# Minibinder designs against a universal stress protein from Anaerovibrio

Target sequence: MCKILVPVDGSEESEKAIEQAVRLAKLEPGKLIFMYVVNIQQAAISVHLCQEIIDSLTEEGNRILGEIKESLPEGLECETVLDVGIPYEKIVDYAKDNATDLIVMGSRGLSLVEGILMGSVSRNVLEQAPCSVLIAK

Starting minibinder sequence: DEEEEFPFAALRRTPDRLYIRFLEAATVRFIRADGSVIFQDDVEAGVEMSIPSREGRIVEIYEGDKVKLRIKL

The predicted pose of the binder on its target:
Amino acid sequence: MCKILVPVDGSEESEKAIEQAVRLAKLEPGKLIFMYVVNIQQAAISVHLCQEIIDSLTEEGNRILGEIKESLPEGLECETVLDVGIPYEKIVDYAKDNATDLIVMGSRGLSLVEGILMGSVSRNVLEQAPCSVLIAK
Amino acid sequence: DEEEEFPFAALRRTPDRLYIRFLEAATVRFIRADGSVIFQDDVEAGVEMSIPSREGRIVEIYEGDKVKLRIKL
């Protein structure tokens, strides 16, 4: 049974990643792990972290994960994970610690920087993951 | 780093990883040294992958039932 890690952040790119991972899990038995990382770089204003921002992002992350779990086709095995830190580091560390077979993720997150086809999170995961990585389209 | 481009995919190989950018829709299959399949996936044009290099593992790229490329890692 294949363990497929799907980092998500509520963006359209992460929705494409979810769709790709669901298609794979329907064709070959697998477990889907949806992961939301509260990005501490997003919570940093100047050089300080704001706990109120972290708490708000955590609530949003849990909402997103809950919606994904509720929207999955019947019969798919899944799990949700929320972590706090630097996204690519947490994604890579999770894959190492849990013997992940494949990471499926979007090319970029909620940042809508036109002209940049791949965000820093996906680029770092693509380069550093202990397993295969698929960047969905 | 080795680079190679085919009509259906662009490849870049480093000592640690194989990188694939698919230029056309394809099926990709990941195979262990003993010949067993780790997983198989259908991908669209524009999909990018990276695969850690591991001795004896094989990546196959298909169009339909036809093997277009077989890569030893």
């Amino acid at each position: 049974m294949c363990k497929i890690l799907v980092p998500v952040d509520g963006s359209e790119e992460s929705e494409k990643a979810i769709e790709q991972a669901v298609r794979l899990a329907k064709l070959e038995p697998g477990k889907l792990i949806f992961m939301y990382v509260v990005n501490i770089q997003q919570a940093a204003i100047s050089v300080h972290l704001c706990q109120e921002i972290i708490d708000s992002l955590t609530e949003e992350g849990n909402r997103i994960l809950g919606e994904i779990k509720e929207s999955l086709p019947e019969g798919l095995e899944c799990e949700t994970v929320l972590d706090v830190g630097i996204p690519y580091e947490k994604i890579v560390d999770y894959a190492k610690d849990n013997a992940t077979d494949l990471i499926v993720m979007g090319s970029r997150g909620l940042s809508l920087v036109e002209g940049i086809l791949m965000g820093s999170v996906s680029r770092n995961v693509l380069e550093q993951a202990p397993c295969s990585v698929l960047i969905a389209k | 780093d080795e680079e190679e481009e085919f009509p259906f995919a662009a490849l870049r190989r480093t000592p640690d990883r194989l990188y694939i950018r698919f230029l056309e829709a394809a099926t990709v299959r990941f195979i262990r040294a003993d010949g067993s399949v780790i997983f198989q996936d259908d991908v669209e044009a524009g999909v990018e992958m990276s695969i850690p290099s591991r001795e004896g593992r094989i990546v196959e790229i298909y169009e339909g039932d036809k093997v277009k490329l077989r890569i030893k890692l």

Every structure and binding effect described here is a computer prediction, not a measurement.

## 1. Phe6Tyr

Phe6, in the binder's first strand, has no lasting contact with the target. The swap is predicted to be harmless. Tyr6 makes none either, so its hydroxyl probably has nothing to engage. The starting design remains the parent sequence.

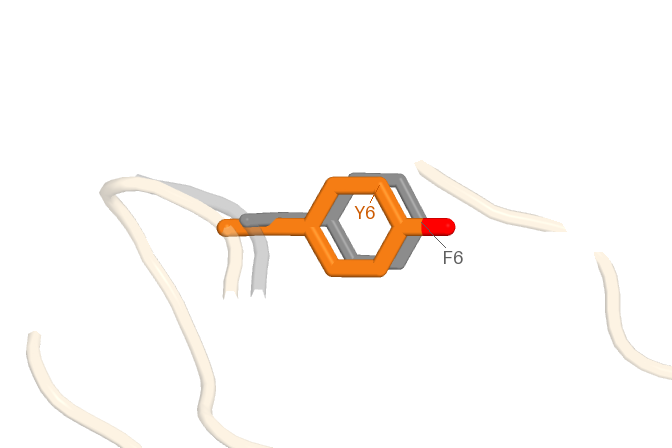
Phe6Tyr, with the old side chain gray and the new one orange; target residues, blue in the close-ups, are too distant to appear here. Throughout, dashed lines are the polar contacts of just the one model drawn; the description keeps to bonds found in a majority of the models.

## 2. Phe30His/Glu44Asn

Binder Phe30, in strand 4, rests against target Ser132, while Glu44, in a loop, grazes target Lys137. The pair is computed to be favorable and becomes the parent sequence.

His30 hydrogen-bonds to Ser132, and Asn44 to the backbone of Lys137. Binder Ile38 also gains contact with target Asp101, and binder Phe39 with Ser132. Pairing polar groups at both sites plausibly helps, though the credit cannot be divided between the swaps.

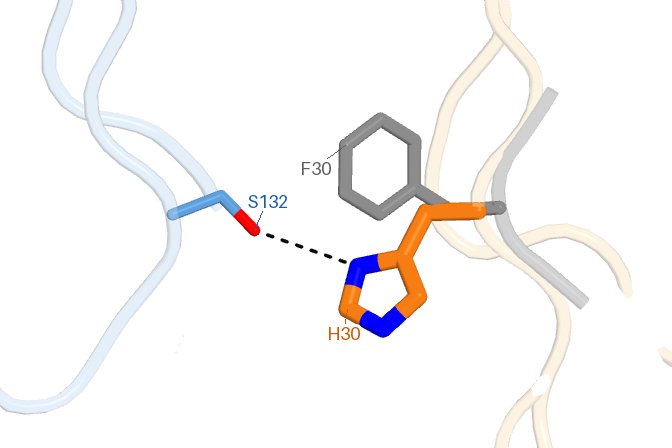
Phe30His beside target Ser132.

## 3. Phe39Tyr

In binder strand 5, Phe39 lies against target Leu102 and Ser132. This design scores above the parent sequence and replaces it.

Tyr39 keeps both contacts and adds a hydrogen bond to Ser132, while binder Pro52 gains contact with target Pro130. Tyrosine seems to suit this mixed surface, offering a ring to the leucine and a hydroxyl to the serine.

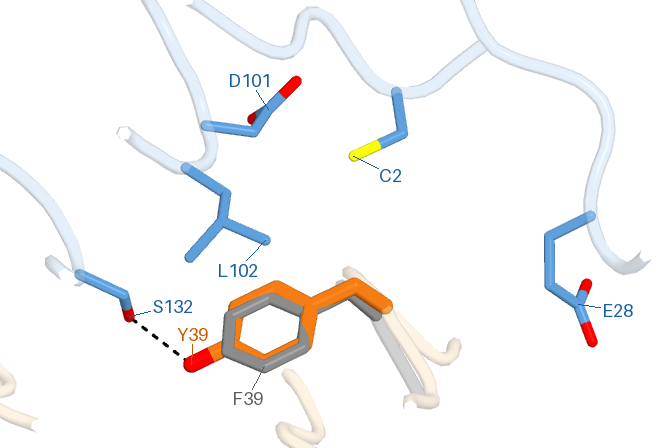
Phe39Tyr among target Cys2, Glu28, Asp101, Leu102 and Ser132.

## 4. Arg17Glu

From binder strand 3, Arg17 hydrogen-bonds to the backbone of target Leu126, Ala129 and Cys131 and leans on Glu127. The swap is predicted to diminish binding sharply and is dropped.

Glu17 only skims this region, and binder Pro52 loses target Pro130. Arginine can donate hydrogen bonds to backbone carbonyls exposed at a helix end. The shorter, negatively charged glutamate cannot, and Glu127 may also repel it.

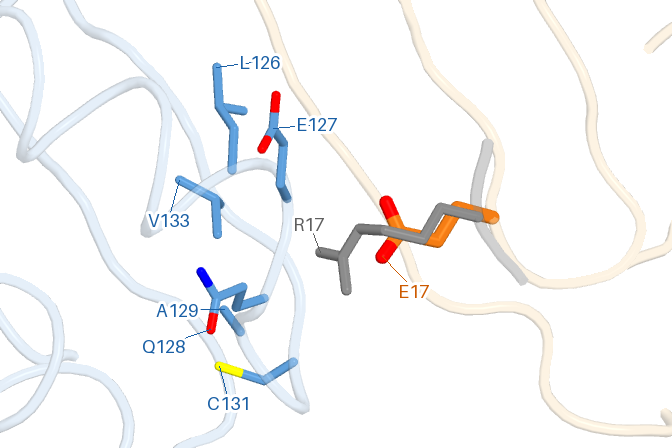
Arg17Glu near target Leu126, Glu127, Ala129 and Cys131.

## 5. Ala45Leu

Ala45, in a binder loop, only brushes target Lys137. The design scores level with the parent sequence, which stays. Leu45 is just as loosely engaged, suggesting that extra hydrophobic bulk finds nothing to fill here.

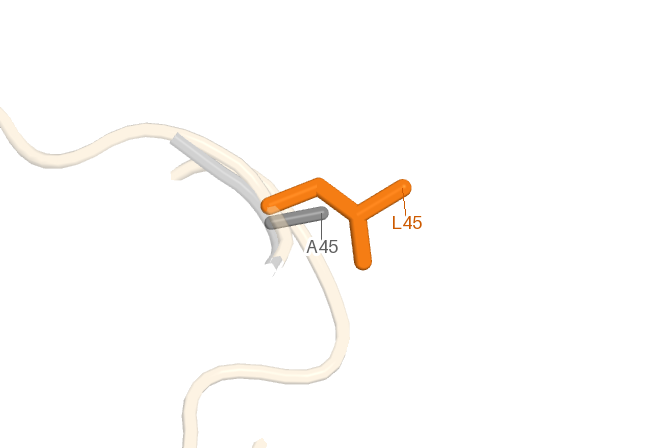
Ala45Leu, with no target residue near enough to draw.

## 6. Ala45Glu/Met49Phe

Binder Ala45 sits at the fringe of target Lys137, and Met49, in strand 6, lies against target Leu134. The combination is computed to be unfavorable and is set aside.

Glu45 forms no salt bridge with the lysine. Phe49 contacts target Ser132 instead of Leu134, and binder His30 loses its hydrogen bond to that serine, although binder Tyr19, Tyr39 and Asp41 gain contacts. The rigid ring may crowd the serine site, but neither swap is tested alone.

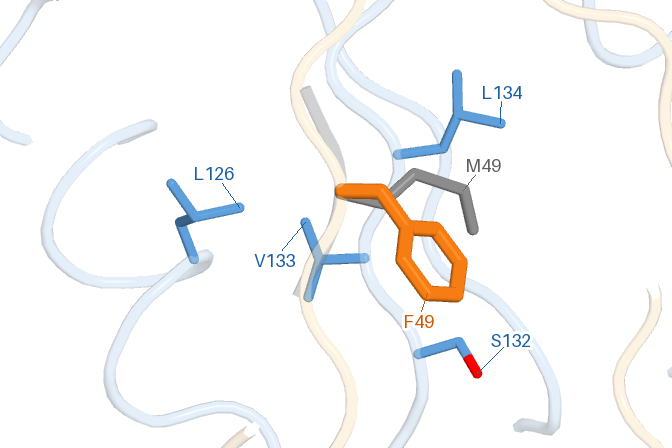
Met49Phe with target Leu126, Ser132, Val133 and Leu134.

## 7. Asp41Asn/Val43Leu

In binder strand 5, Asp41 hydrogen-bonds to target Gln20 and touches Leu24, while Val43 just reaches target Leu134. Together the swaps are predicted to be harmless, and the parent sequence is unchanged.

Asn41 keeps Leu24 but gives up the hydrogen bond, and the longer Leu43 settles against Leu134. A loss and a gain may cancel, or both may matter little.

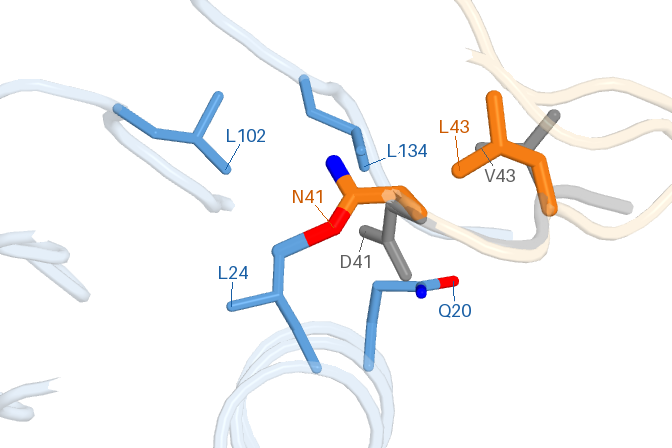
Asp41Asn/Val43Leu facing target Gln20, Leu24, Leu102 and Leu134.

## 8. Arg54Lys

Arg54 reaches from a binder loop to hydrogen-bond with the backbone of target Pro130. The swap is computed to be neutral and is not adopted. Lys54 only grazes Pro130, and binder Pro52 loses contact with it, so these interactions appear to contribute little.

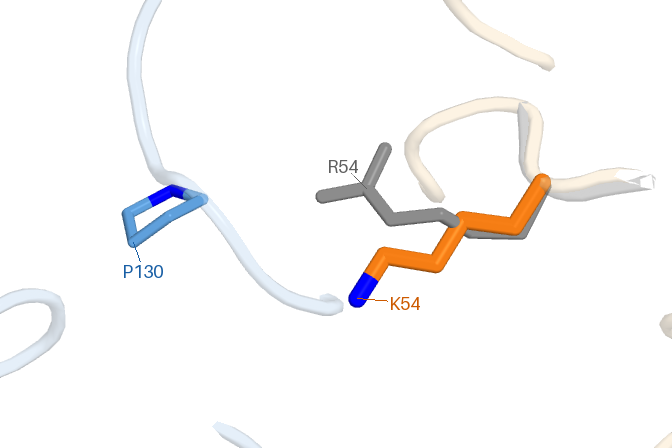
Arg54Lys next to target Pro130.

## 9. Ala45Phe/Arg54Lys

Both positions are in binder loops, Ala45 skimming target Lys137 and Arg54 bonding to the target backbone at Pro130. The design scores about the same as the parent sequence, which is retained.

Phe45 remains marginal, and Lys54 has no stable contact. Binder Asn44 loses its bond to Lys137, and binder Pro52 leaves Pro130. These peripheral contacts seem dispensable in this setting.

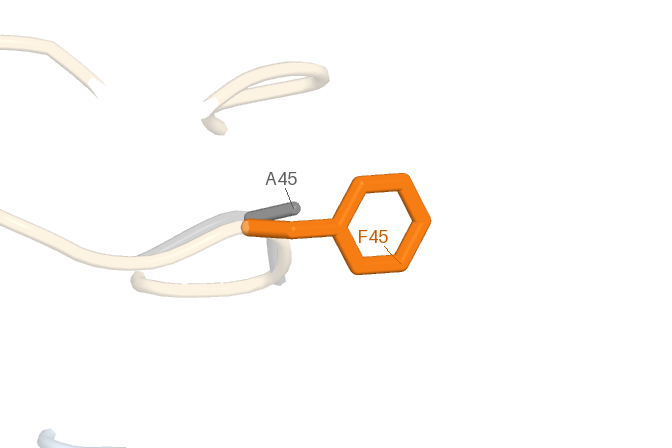
Ala45Phe, with no target residue within drawing range.

## 10. Arg54Met

This swap removes the charge from binder Arg54, the loop residue bonded to target Pro130. Predicted binding is essentially unchanged, and the parent sequence stands. Met54 makes no lasting contact, and binder Pro52 again loses Pro130. Neither the charge nor the hydrogen bond appears necessary.

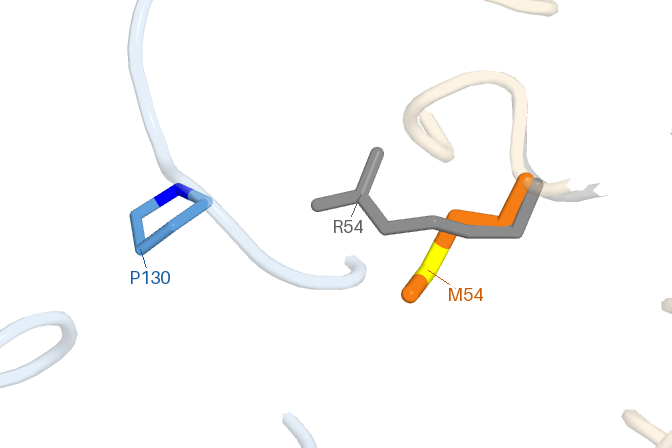
Arg54Met near target Pro130.

## 11. Ser50Tyr

Ser50, in binder strand 6, touches target Leu126, hydrogen-bonds to its backbone and pairs main chain to main chain with target Val133. The swap is predicted to be harmful and is discarded.

Tyr50 keeps the pairing and contacts target Leu126 and Ile135, but the bond to Leu126 disappears. Binder Arg17 loses target Glu127 and Cys131, and binder Asn44 loses Lys137, although binder Asp42 gains a backbone bond to target Arg23. The large ring probably unsettles a site suited to a small hydroxyl side chain.

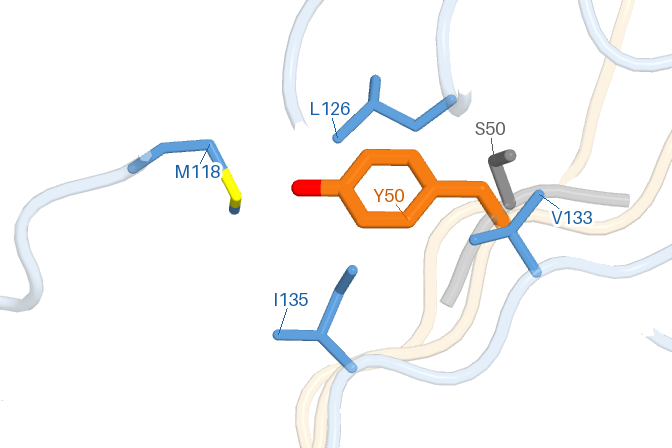
Ser50Tyr among target Met118, Leu126, Val133 and Ile135.

## 12. His30Phe/Asn44Gln

Binder His30 hydrogen-bonds to target Ser132, and the loop residue Asn44 to the backbone of target Lys137. This design scores far below the parent sequence and is not kept.

Phe30 merely brushes the serine, and Gln44 holds no stable contact. Binder Val47 also loses Lys137, and binder Pro52 loses target Pro130. Phenylalanine cannot replace histidine's hydrogen bond, and glutamine may be too long for asparagine's. Design 9 tolerates losing the Asn44 bond, which hints at position 30 without isolating it.

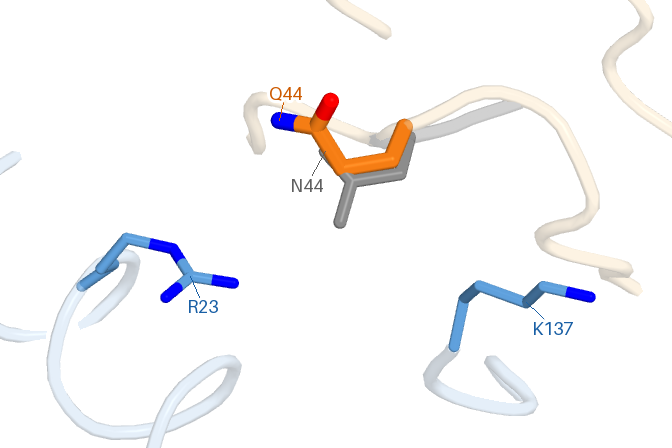
Asn44Gln with target Arg23 and Lys137.

## 13. Gln40Leu/Ala45Leu

Gln40, in binder strand 5, lightly touches target Leu24 and Glu28, as binder Ala45 does Lys137. The pair is predicted to diminish binding, so the parent sequence continues.

Leu40 lies against Leu24, Leu45 stays marginal, and binder Arg32 gains a salt bridge to target Asp101. However, binder Tyr39 trades target Leu102 and Ser132 for Glu28. Since Ala45Leu alone is neutral, Leu40 is the likely cause, perhaps by drawing the strand away from the tyrosine's site.

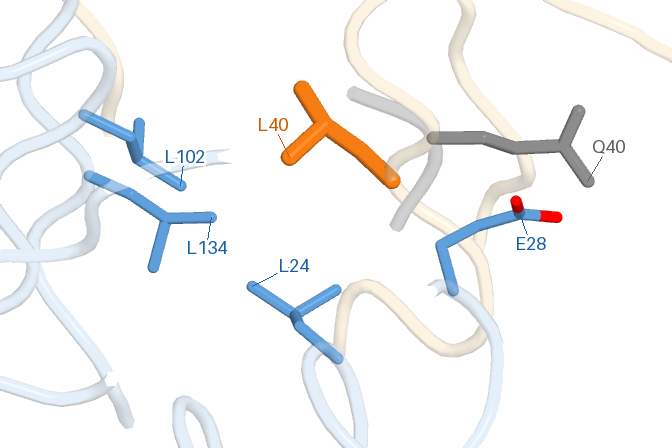
Gln40Leu near target Leu24, Glu28, Leu102 and Leu134.

## 14. Asp41Tyr/Ser50Glu

Binder Asp41 engages target Gln20 and Leu24, while Ser50 holds target Leu126 and Val133. The combination is computed to be strongly unfavorable and is dropped.

The model cannot place this binder reliably, so contacts offer no explanation. A bulky ring against the target helix could interfere, as could a carboxylate facing the Leu126 carbonyl.

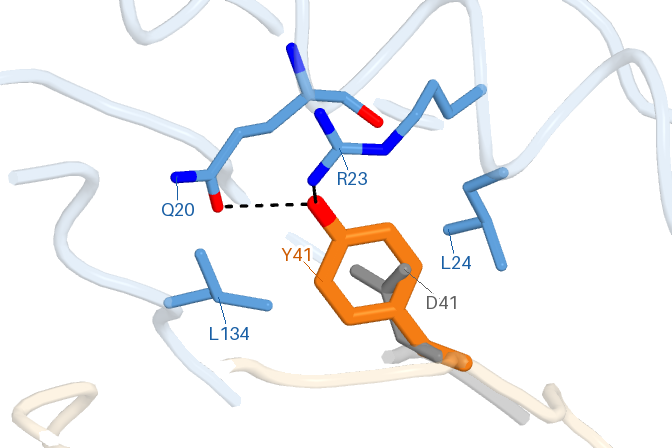
Asp41Tyr with target Gln20, Arg23, Leu24 and Leu134.

## 15. Pro52Tyr

Pro52, in binder strand 6, nestles against target Pro130 and Cys131. The design scores below the parent sequence and is set aside.

Tyr52 touches the same residues, but binder Arg17 loses its backbone bond to Cys131 and gains bonds to target Glu127 and Gln128. The larger ring may displace the arginine, and proline's backbone rigidity may also be missed.

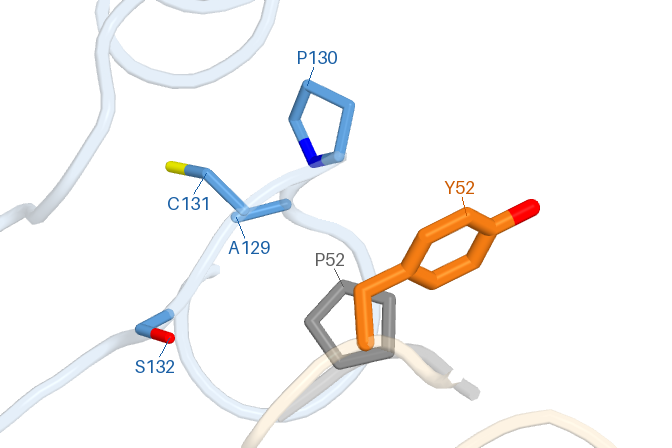
Pro52Tyr beside target Ala129, Pro130, Cys131 and Ser132.

## 16. Tyr39Glu/Pro52Val

Binder Tyr39 covers target Leu102 and bonds to Ser132, while Pro52 meets target Pro130 and Cys131. The swaps are predicted to be very harmful and are not carried forward.

No dependable binding arrangement emerges. Glutamate would remove the ring and put negative charge near target Leu102 and Asp101, a plausible penalty, but Val52 may share the blame.

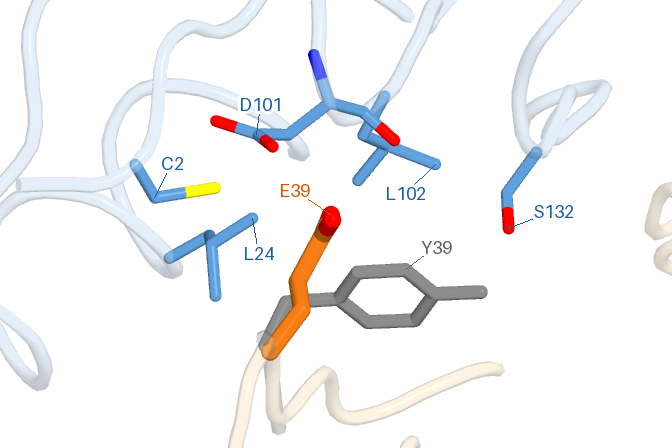
Tyr39Glu, overlaid on the parent sequence's pose, near target Asp101, Leu102 and Ser132.

## What the predictions favor

Design 3 is the best overall. It carries Phe30His/Phe39Tyr/Glu44Asn, scores far above the start and has a confidently modelled interface.

Final sequence: DEEEEFPFAALRRTPDRLYIRFLEAATVRHIRADGSVIYQDDVNAGVEMSIPSREGRIVEIYEGDKVKLRIKL

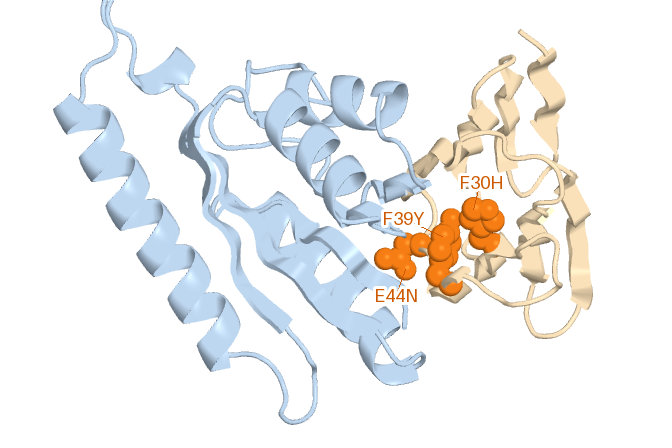
The final complex, with the target pale blue, the binder pale orange and the side chains changed from the start as orange spheres.

The modelled interface rests on backbone pairing of binder Glu48 and Ser50 with target Ile135 and Val133, with binder Val47 and Met49 covering target Leu134. Around this core, the predictions favor Arg17 as a donor to the target backbone at Leu126, Ala129 and Cys131, a small hydroxyl side chain at binder position 50 and proline at 52. Target Ser132 is best served by rings that can hydrogen-bond: Tyr39, which also covers Leu102, and probably His30. Asn44 accompanies His30, though its own contribution is uncertain.

Binder positions 6, 45 and 54 tolerate the single swaps tried, without predicted gain. Avoid glutamate at 17, tyrosine at 50 or 52, and probably leucine at 40. Glutamate at 39 or 50, tyrosine at 41 and phenylalanine at 49 are suspect, but only from paired swaps. Added bulk tends to score poorly where it disturbs the hydrogen bonds of Arg17, His30 or Tyr39.